The target was sulfur carrier protein ThiS from Nitrospiraceae.

Target sequence: MHGRNTLAIAFLSIRMKIVVNGEHREAEEPLTVAQLLETLHLRSEQVAVEINLKILDRGEFLNWNLQDGDKVEILSFIGGGSPT

Starting nanobody, numbered sequentially along the chain: EVQLVESGGGLVKPGGSLRLSCAASGRTSSTYAMAWFRQAPGKEREFVSAIFRGGAIFYADSVKGRFTISRDNAKNSLYLQMNSLRAEDTAVYYCAAIPRTYSGSGTGYIWYWGQGTLVTVSS

Predicted complex (target, then binder):
């Protein structure tokens, strides 16, 4: 019984399903936009983020909680490959 | 495979206007987010503007209010209308298509780039 705080914290984690750049992902709530970007190894100053067809202001990344069913599009200004 | 060809660059006086075009292969404009980047001599490539697949538009602060991005999915083309041009807008402008597919490695997006078109703003 004495381990209930640890189990209760883990049990309070709620899994959600989101779509990021067309790819389905499962994540545990709560998840902010800033935390999602960190998981993807993306810096907030080098991206634009659209959620459900609306641009999210960069100042909101730290406090914006993603919701189950959110459709997230991330455009990174840092490209792979070189112009040719 | 994605191929992108920019056109419309040239010499223009400060305060003038130019319209850049980017012809894409296949169904690129409806499949990918698309963007304009530019690179001035001696500087790193910088973001200019993007249009997301759903139509949302984003501009760099330095061009907001002066540049307008648009696309025509029927012509598979991306455009950049540049007004009130300034000397600091001088650069090679690149069209880019940003794939939706994530590689699974967590590290990279593979982007397609055109060869660029030169814009020179000078008296």
């Amino acid at each position: 019984m004495h381990g209930r705080n640890t189990l209760a914290i883990a049990f309070l984690s709620i899994r959600m399903k989101i779509v990021v750049n067309g790819e389905h992902r499962e994540a545990e709530e709560p998840l902010t936009v800033a935390q999602l970007l960190e998981t993807l190894h993306l810096r907030s100053e080098q991206v634009a983020v659209e959620i459900n067809l609306k641009i999210l202001d960069r100042g909101e990344f730290l406090n914006w909680n993603l919701q189950d069913g959110d459709k997230v599009e991330i455009l990174s200004f840092i490209g792979g490959g070189s112009p040719t | 495979e994605v191929q992108l060809v920019e056109s419309g660059g040239g010499l223009v006086k400060p305060g003038g206007s130019l319209r850049l075009s980017c012809a894409a292969s296949g169904r690129t404009s409806s499949t990918y987010a698309m963007a304009w980047f530019r690179q001035a001599p001696g500087k790193e490539r910088e973001f200019v503007s993007a249009i997301f697949r759903g139509g949302a538009i984003f501009y760099a602060d330095s061009v907001k209010g002066r540049f307008t991005i648009s696309r025509d999915n029927a012509k598979n083309s991306l455009y950049l209308q540049m007004n009130s041009l300034r000397a600091e807008d001088t650069a090679v402008y690149y069209c880019a298509a940003i794939p939706r597919t994530y590689s699974g490695s967590g590290t990279g997006y593979i982007w397609y780039w055109g060869q660029g078109t030169l814009v020179t703003v000078s008296s």

All structures and binding effects described here came from computed models of the complex, not from measurements.

In the first trial, the binder's CDR2 swap Phe52 to Leu ranked worse than the starting design. The phenyl ring had rested against target Ala48, Glu50, Ile55, Glu73 and Leu75, whereas the leucine variant could not be placed reliably. Leucine is also hydrophobic, so this patch may need the breadth and flatness of a ring. The starting design remained the template, the best design so far and the basis for the next swap.

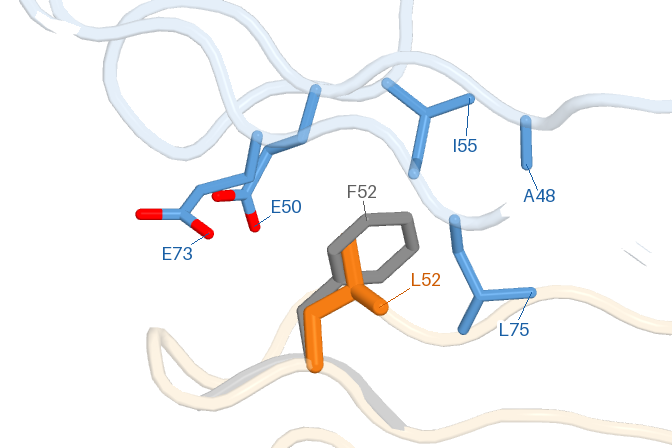
Phe52 to Leu, laid onto the earlier pose, with the old side chain in gray, the new one in orange and target Ala48, Glu50, Ile55, Glu73 and Leu75 in blue. In every panel, a dashed line is a polar contact in that particular model; the text follows the consensus of the predictions, so the two can differ.

Ala56 to Val, also in CDR2, left predicted affinity about the same. Valine kept alanine's contacts with target Glu50 and Ile55 and reached Leu53 as well, while binder Arg45 gained a hydrogen bond to the backbone of target Gly79. Added contacts need not bring a net benefit, and the swap was not kept.

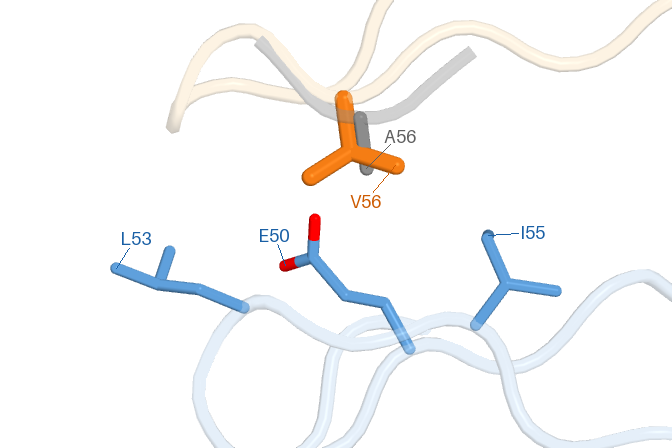
Ala56 to Val, with target Glu50, Leu53 and Ile55.

Next door, Ile57 to Met ranked level with the template. Either side chain only grazed target Ile55, which probably left methionine's flexibility little to act on. Elsewhere, binder Trp113 lost its contact with target Ser82 at no evident cost. Isoleucine stayed.

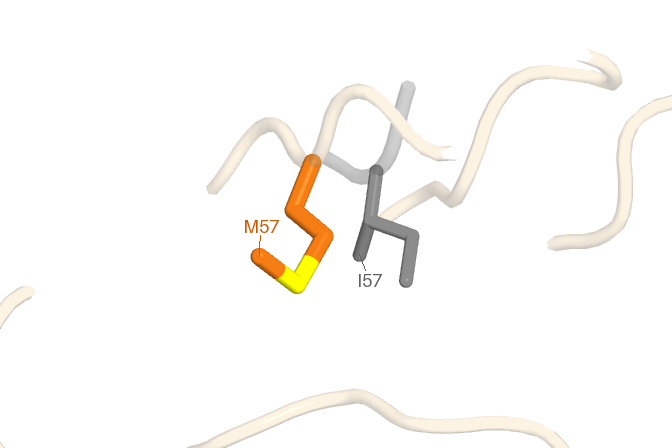
Ile57 to Met, with no target residue near enough to draw.

In CDR3, Tyr109 to Phe made no appreciable difference to predicted binding. Tyrosine had only brushed target Asn21 and Gly80. Phenylalanine, which lacks the hydroxyl, settled against target Leu42 and Ser76, and its backbone formed a hydrogen bond with that of Gly80. The contacts do not explain why this closer fit brought no gain, and the template was unchanged.

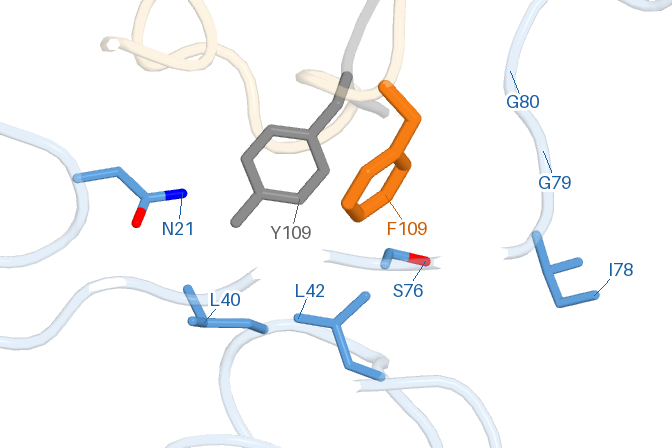
Tyr109 to Phe, with target Asn21, Leu40, Leu42, Ser76, Ile78, Gly79 and Gly80.

The CDR3 swap Gly106 to Asn was expected neither to help nor to hurt. Neither residue made a lasting contact with the target, so the new amide apparently had no partner across the interface. Glycine was retained.

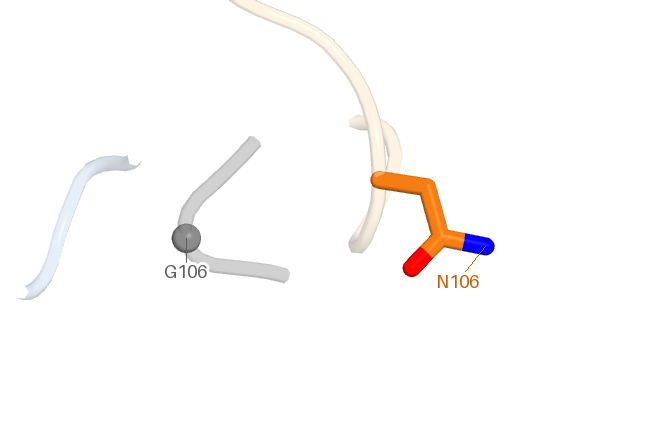
Gly106 to Asn, with the old binder laid onto the new pose and no target residue near enough to draw.

With Ile98 to Pro in CDR3, predicted affinity increased greatly. Isoleucine had leaned on target Leu75, while proline only skimmed Asn21, Glu73 and Ile74, but the binder as a whole shifted. In CDR1, Ala33 now lay against target Glu73 and made a backbone hydrogen bond to it, and framework Phe37 met target Gly79. Binder Arg45 and Tyr94 left target Pro83, and binder Ala56 left target Glu50. Proline's ring restricts the backbone, so the benefit plausibly came from shaping the loop and letting other residues seat better. This variant became the template.

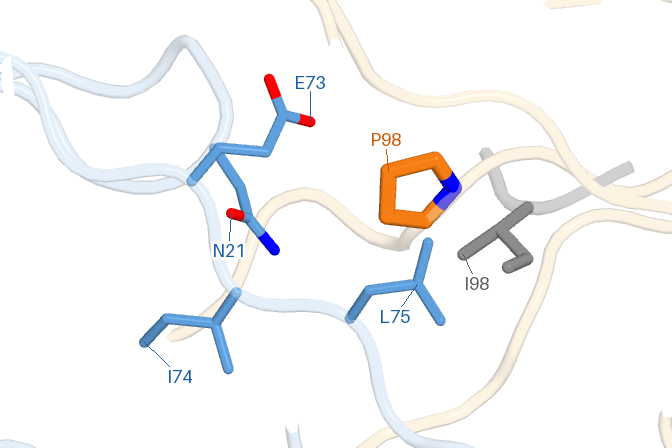
Ile98 to Pro, with target Asn21, Glu73, Ile74 and Leu75.

At the same position, Pro98 to Val ranked far worse. Valine restored the contact with target Leu75, and binder Trp111 and Trp113 picked up target Gly80 and Pro83, respectively. However, binder Ala33 lost its hold on target Glu73, and binder Phe37 parted from target Gly79. Valine branches close to the backbone, as isoleucine does, and its direct packing seemed a poor trade for the contacts that accompanied proline. Pro98 stayed.

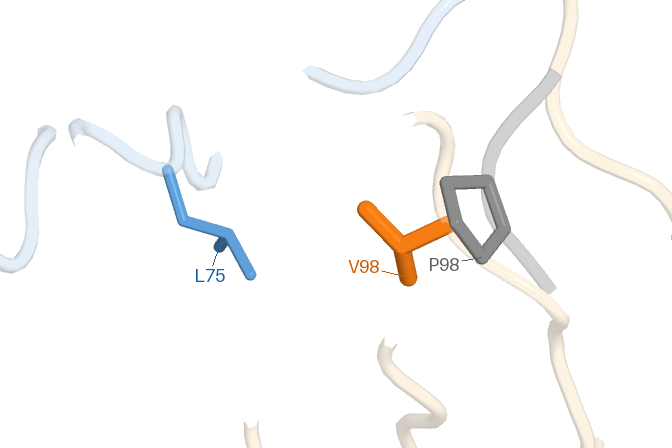
Pro98 to Val, with target Leu75 and the old binder laid onto the new pose.

Tyr109 to Phe was tried again on the proline template, and predicted binding was weaker. Here tyrosine lay against target Leu42, Ile74, Leu75 and Ser76 and hydrogen bonded to the backbones of Ile74 and Ser76. Phenylalanine lost those bonds and, in a shifted pose, touched target Leu40 and Leu42. The hydroxyl had been dispensable when tyrosine hardly reached the target, but probably mattered once it had partners. A swap that is neutral on one template can thus be costly on another. Tyrosine was kept.

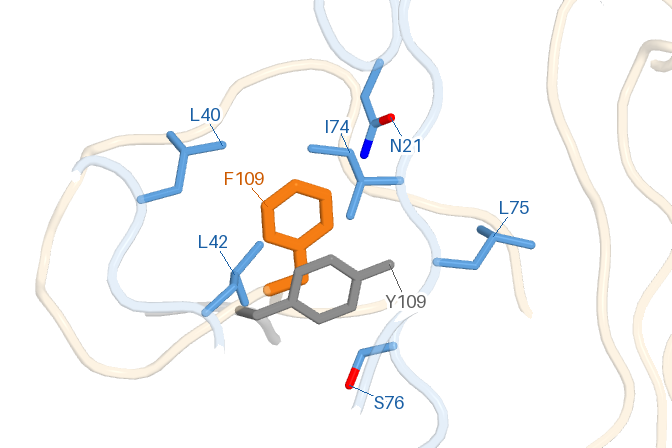
Tyr109 to Phe, with target Asn21, Leu40, Leu42, Ile74, Leu75 and Ser76.

Phe52 to Arg in CDR2, together with Arg100 to Thr in CDR3, made the design far less likely to bind, by the model. No dependable pose emerged. In the template, Arg100 only grazed target Asn21 and Glu23, while Phe52 covered the patch around target Ile55 and Leu75. Losing the ring is therefore the likelier cause, although this trial did not separate the swaps. The nearby target Glu50 and Glu73 might seem to invite an arginine, but glutamates also offer nonpolar stems for a ring to rest on. Both swaps were dropped.

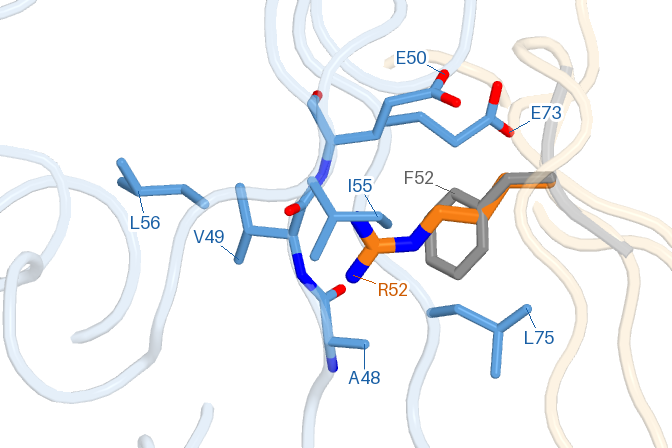
Phe52 to Arg, laid onto the earlier pose, with target residues including Ala48, Glu50, Ile55, Glu73 and Leu75.

Predicted affinity held steady after Tyr102 to Ser in CDR3. The ring's packing against target Leu40 gave way to a faint contact between serine and target Glu23. That packing apparently contributed little in this template, which was left as it was.

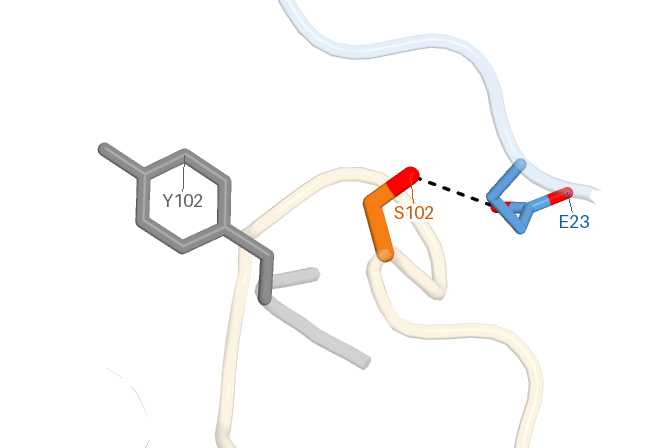
Tyr102 to Ser, with target Glu23 and the old binder laid onto the new pose.

A trial pairing Arg27 to Ala in CDR1 with Ile110 to Leu in CDR3 ranked about the same as the template. Neither position engaged the target consistently, before or after, which may be why removing a charge and moving a methyl branch had so little effect. Neither swap was carried forward.

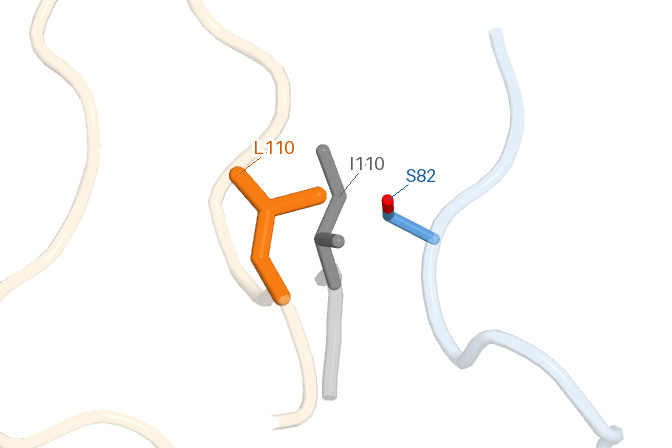
Ile110 to Leu, with target Ser82.

Pro98 to Ala decreased predicted affinity. Alanine had no stable target contact, and the pose shifted toward the starting arrangement: binder Arg45 and Tyr94 returned to target Pro83, and binder Ala56 to target Glu50. The links from binder Ala33 to target Glu73 and from binder Phe37 to target Gly79 disappeared. A small side chain alone did not reproduce proline's effect, which supports a role for its backbone constraint. The template kept proline.

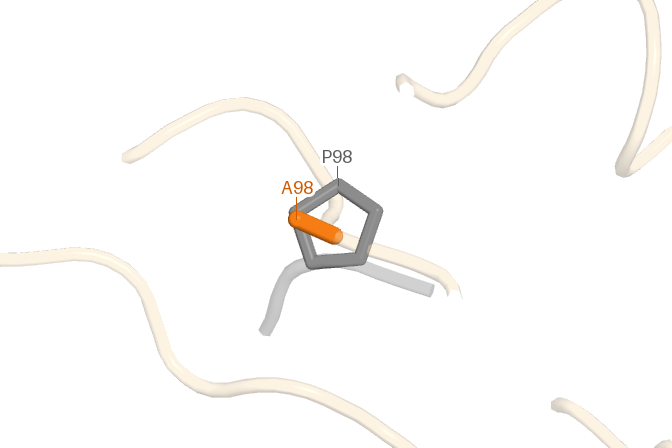
Pro98 to Ala, with the old binder laid onto the new pose and no target residue near enough to draw.

Further along CDR3, Trp111 to Phe gave stronger predicted binding. Tryptophan had contacted target Leu75 and Ser76 and donated a hydrogen bond to the backbone of Ile78. Phenylalanine kept only the packing against Leu75. The contacts alone do not explain the gain, though a smaller ring may have been easier to accommodate while still covering the leucine. The variant, now carrying Pro98 and Phe111, became the template.

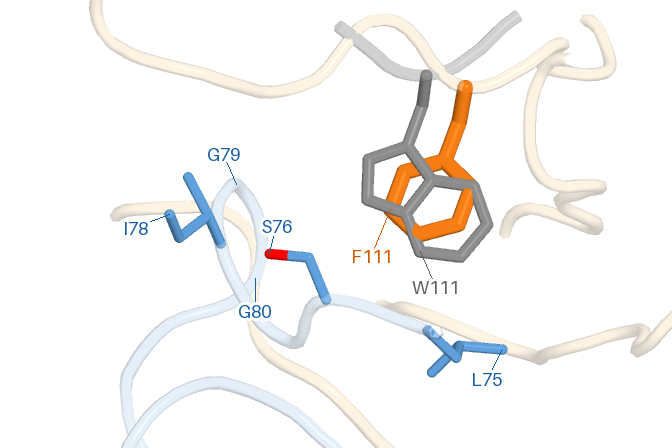
Trp111 to Phe, with target Leu75, Ser76, Ile78, Gly79 and Gly80.

Combining Pro98 to Asn with Tyr102 to Asn was expected to hurt binding severely. The pose moved, and Asn98 kept light contacts with target Asn21 and Ile74 but lost proline's with Glu73 and Leu75. Asn102 found no steady partner, whereas tyrosine had lain against target Leu40 and Leu42. The earlier replacements of proline point to position 98, but the lost aromatic packing could also have contributed. Neither swap was kept.

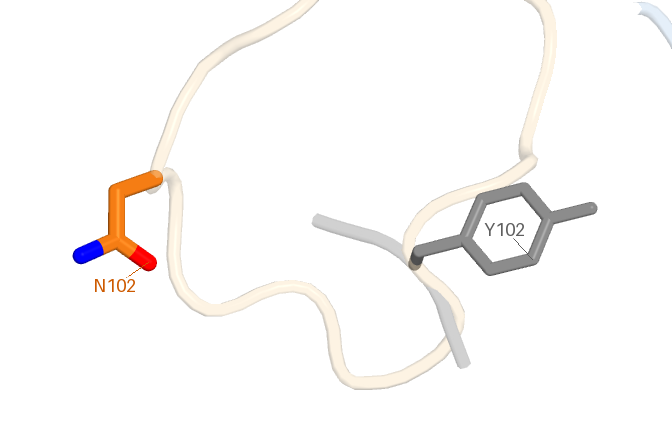
Tyr102 to Asn, with the old binder laid onto the new pose and no target residue near enough to draw.

The pair Phe52 to Tyr and Tyr109 to Ile ranked far worse, and its position on the target was uncertain. The first swap added a hydroxyl to a ring already surrounded by target side chains, where a polar group might be hard to fit. The second removed the ring that had rested on target Leu42 and Ser76. Either or both could have been responsible, and the template stood.

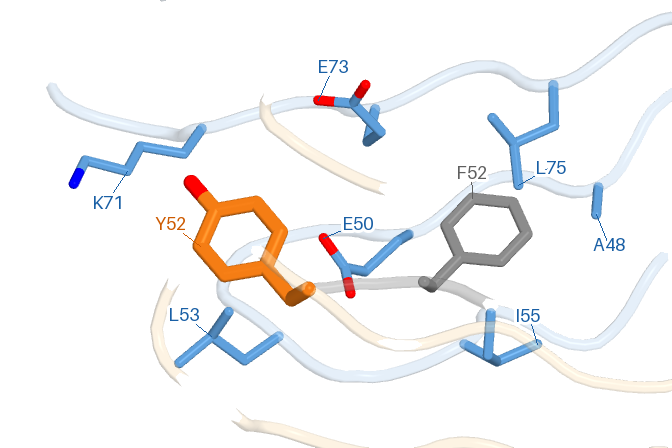
Phe52 to Tyr, with target Ala48, Glu50, Leu53, Ile55, Lys71, Glu73 and Leu75.

Predicted binding was much weaker with Ala50 to Leu in CDR2. Alanine's methyl group already reached target Leu75, and the leucine variant yielded no trustworthy pose. A larger hydrophobic residue helps only where there is room for it, and here it probably pushed the surfaces apart. Alanine remained.

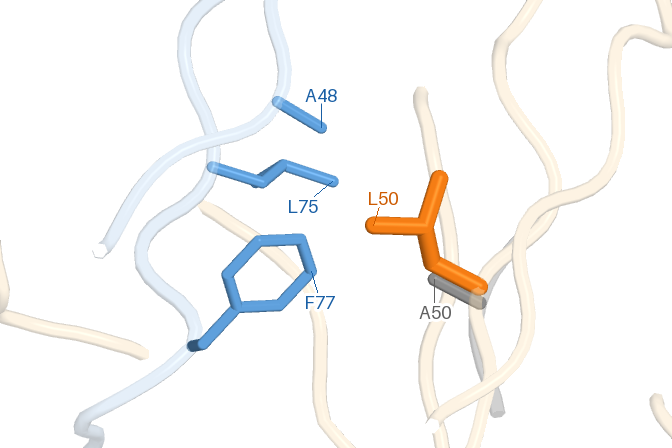
Ala50 to Leu, with target Ala48, Leu75 and Phe77.

Arg100 to Ala in CDR3 left the nanobody less likely to bind, by the model. Arginine had skimmed the target from Val20 through Glu23. Alanine still brushed Asn21, Gly22 and Glu23, and binder Tyr109 gained a contact with target Ile74. These small changes do not clearly account for the loss, although arginine's positive charge may have been useful near the acidic Glu23. The swap was discarded.

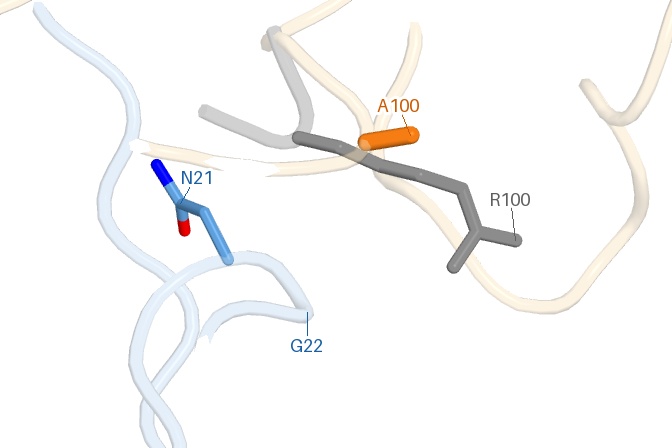
Arg100 to Ala, with target Asn21 and Gly22.

Arg53 to Ser in CDR2, made together with Ser105 to Phe in CDR3, increased predicted affinity. Arg53 had formed a salt bridge with target Glu73 in the starting design, but in this template it only lay against target Leu53. Serine hydrogen bonded to Glu73 through both its backbone and its hydroxyl, an arrangement well suited to a carboxylate at close range. Position 105 exchanged a glancing contact with target His41 for one with Arg25. Meanwhile, binder Tyr102 gained packing against target Arg25, and binder Tyr109 against target Ile74. Serine's bonds offer a plausible explanation, but neither swap was tested alone. Both were carried forward.

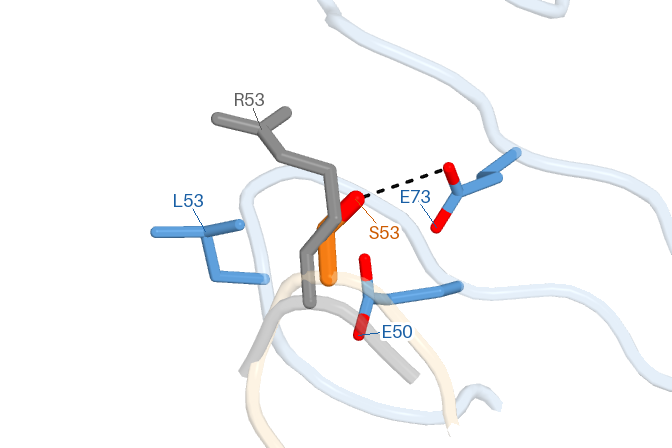
Arg53 to Ser, with target Glu50, Leu53 and Glu73.

The best design overall combined Arg53 to Ser, Ile98 to Pro, Ser105 to Phe and Trp111 to Phe. It ranked far better than the start, and its interface was predicted with confidence.

Final sequence: EVQLVESGGGLVKPGGSLRLSCAASGRTSSTYAMAWFRQAPGKEREFVSAIFSGGAIFYADSVKGRFTISRDNAKNSLYLQMNSLRAEDTAVYYCAAPPRTYSGFGTGYIFYWGQGTLVTVSS

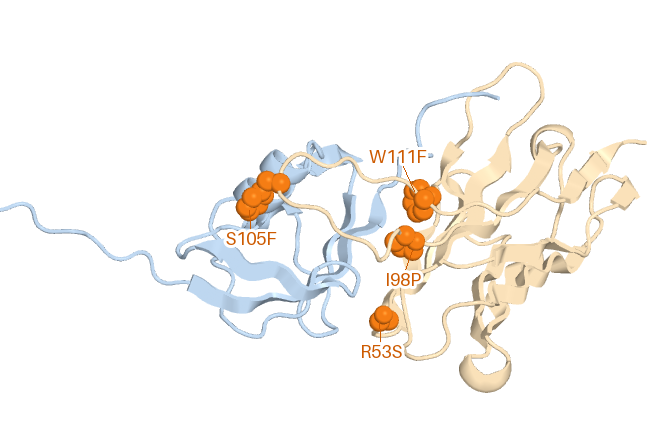
The whole final complex, with the target in pale blue, the binder in pale orange and the side chains that differ from the start as orange spheres.

The predictions favor a binder that covers the target's nonpolar Ala48, Ile55, Leu75 and Phe77 with side chains of closely matched size. On the binder, that means phenylalanine at 52, a small alanine at 50, and phenylalanine in preference to tryptophan at 111. Binder Phe37, Phe47 and Phe58 completed the cover around target Phe77, though they were never varied.

Beside this patch, the predictions favor short-range hydrogen bonds. In the final model, binder Ala33 and Ser53 bonded to target Glu73, and the backbones of binder Gly54 and Tyr102 bonded to target Glu50 and Glu23, respectively. Proline at binder position 98 brought the largest predicted gain, probably by setting the loop shape that allows this pose. With proline in place, the models prefer tyrosine at 109, whose hydroxyl can reach the target backbone, and arginine over alanine at 100. Ser53 and Phe105 are supported only as a pair.

The predictions argue against replacing binder Pro98 or Phe52, putting a bulky residue at 50, or removing the hydroxyl from an engaged Tyr109. They offer little reward for the swaps tried at binder positions 27, 56, 57, 106 and 110, and they favor the fit of the whole binder over extra contacts at any one residue.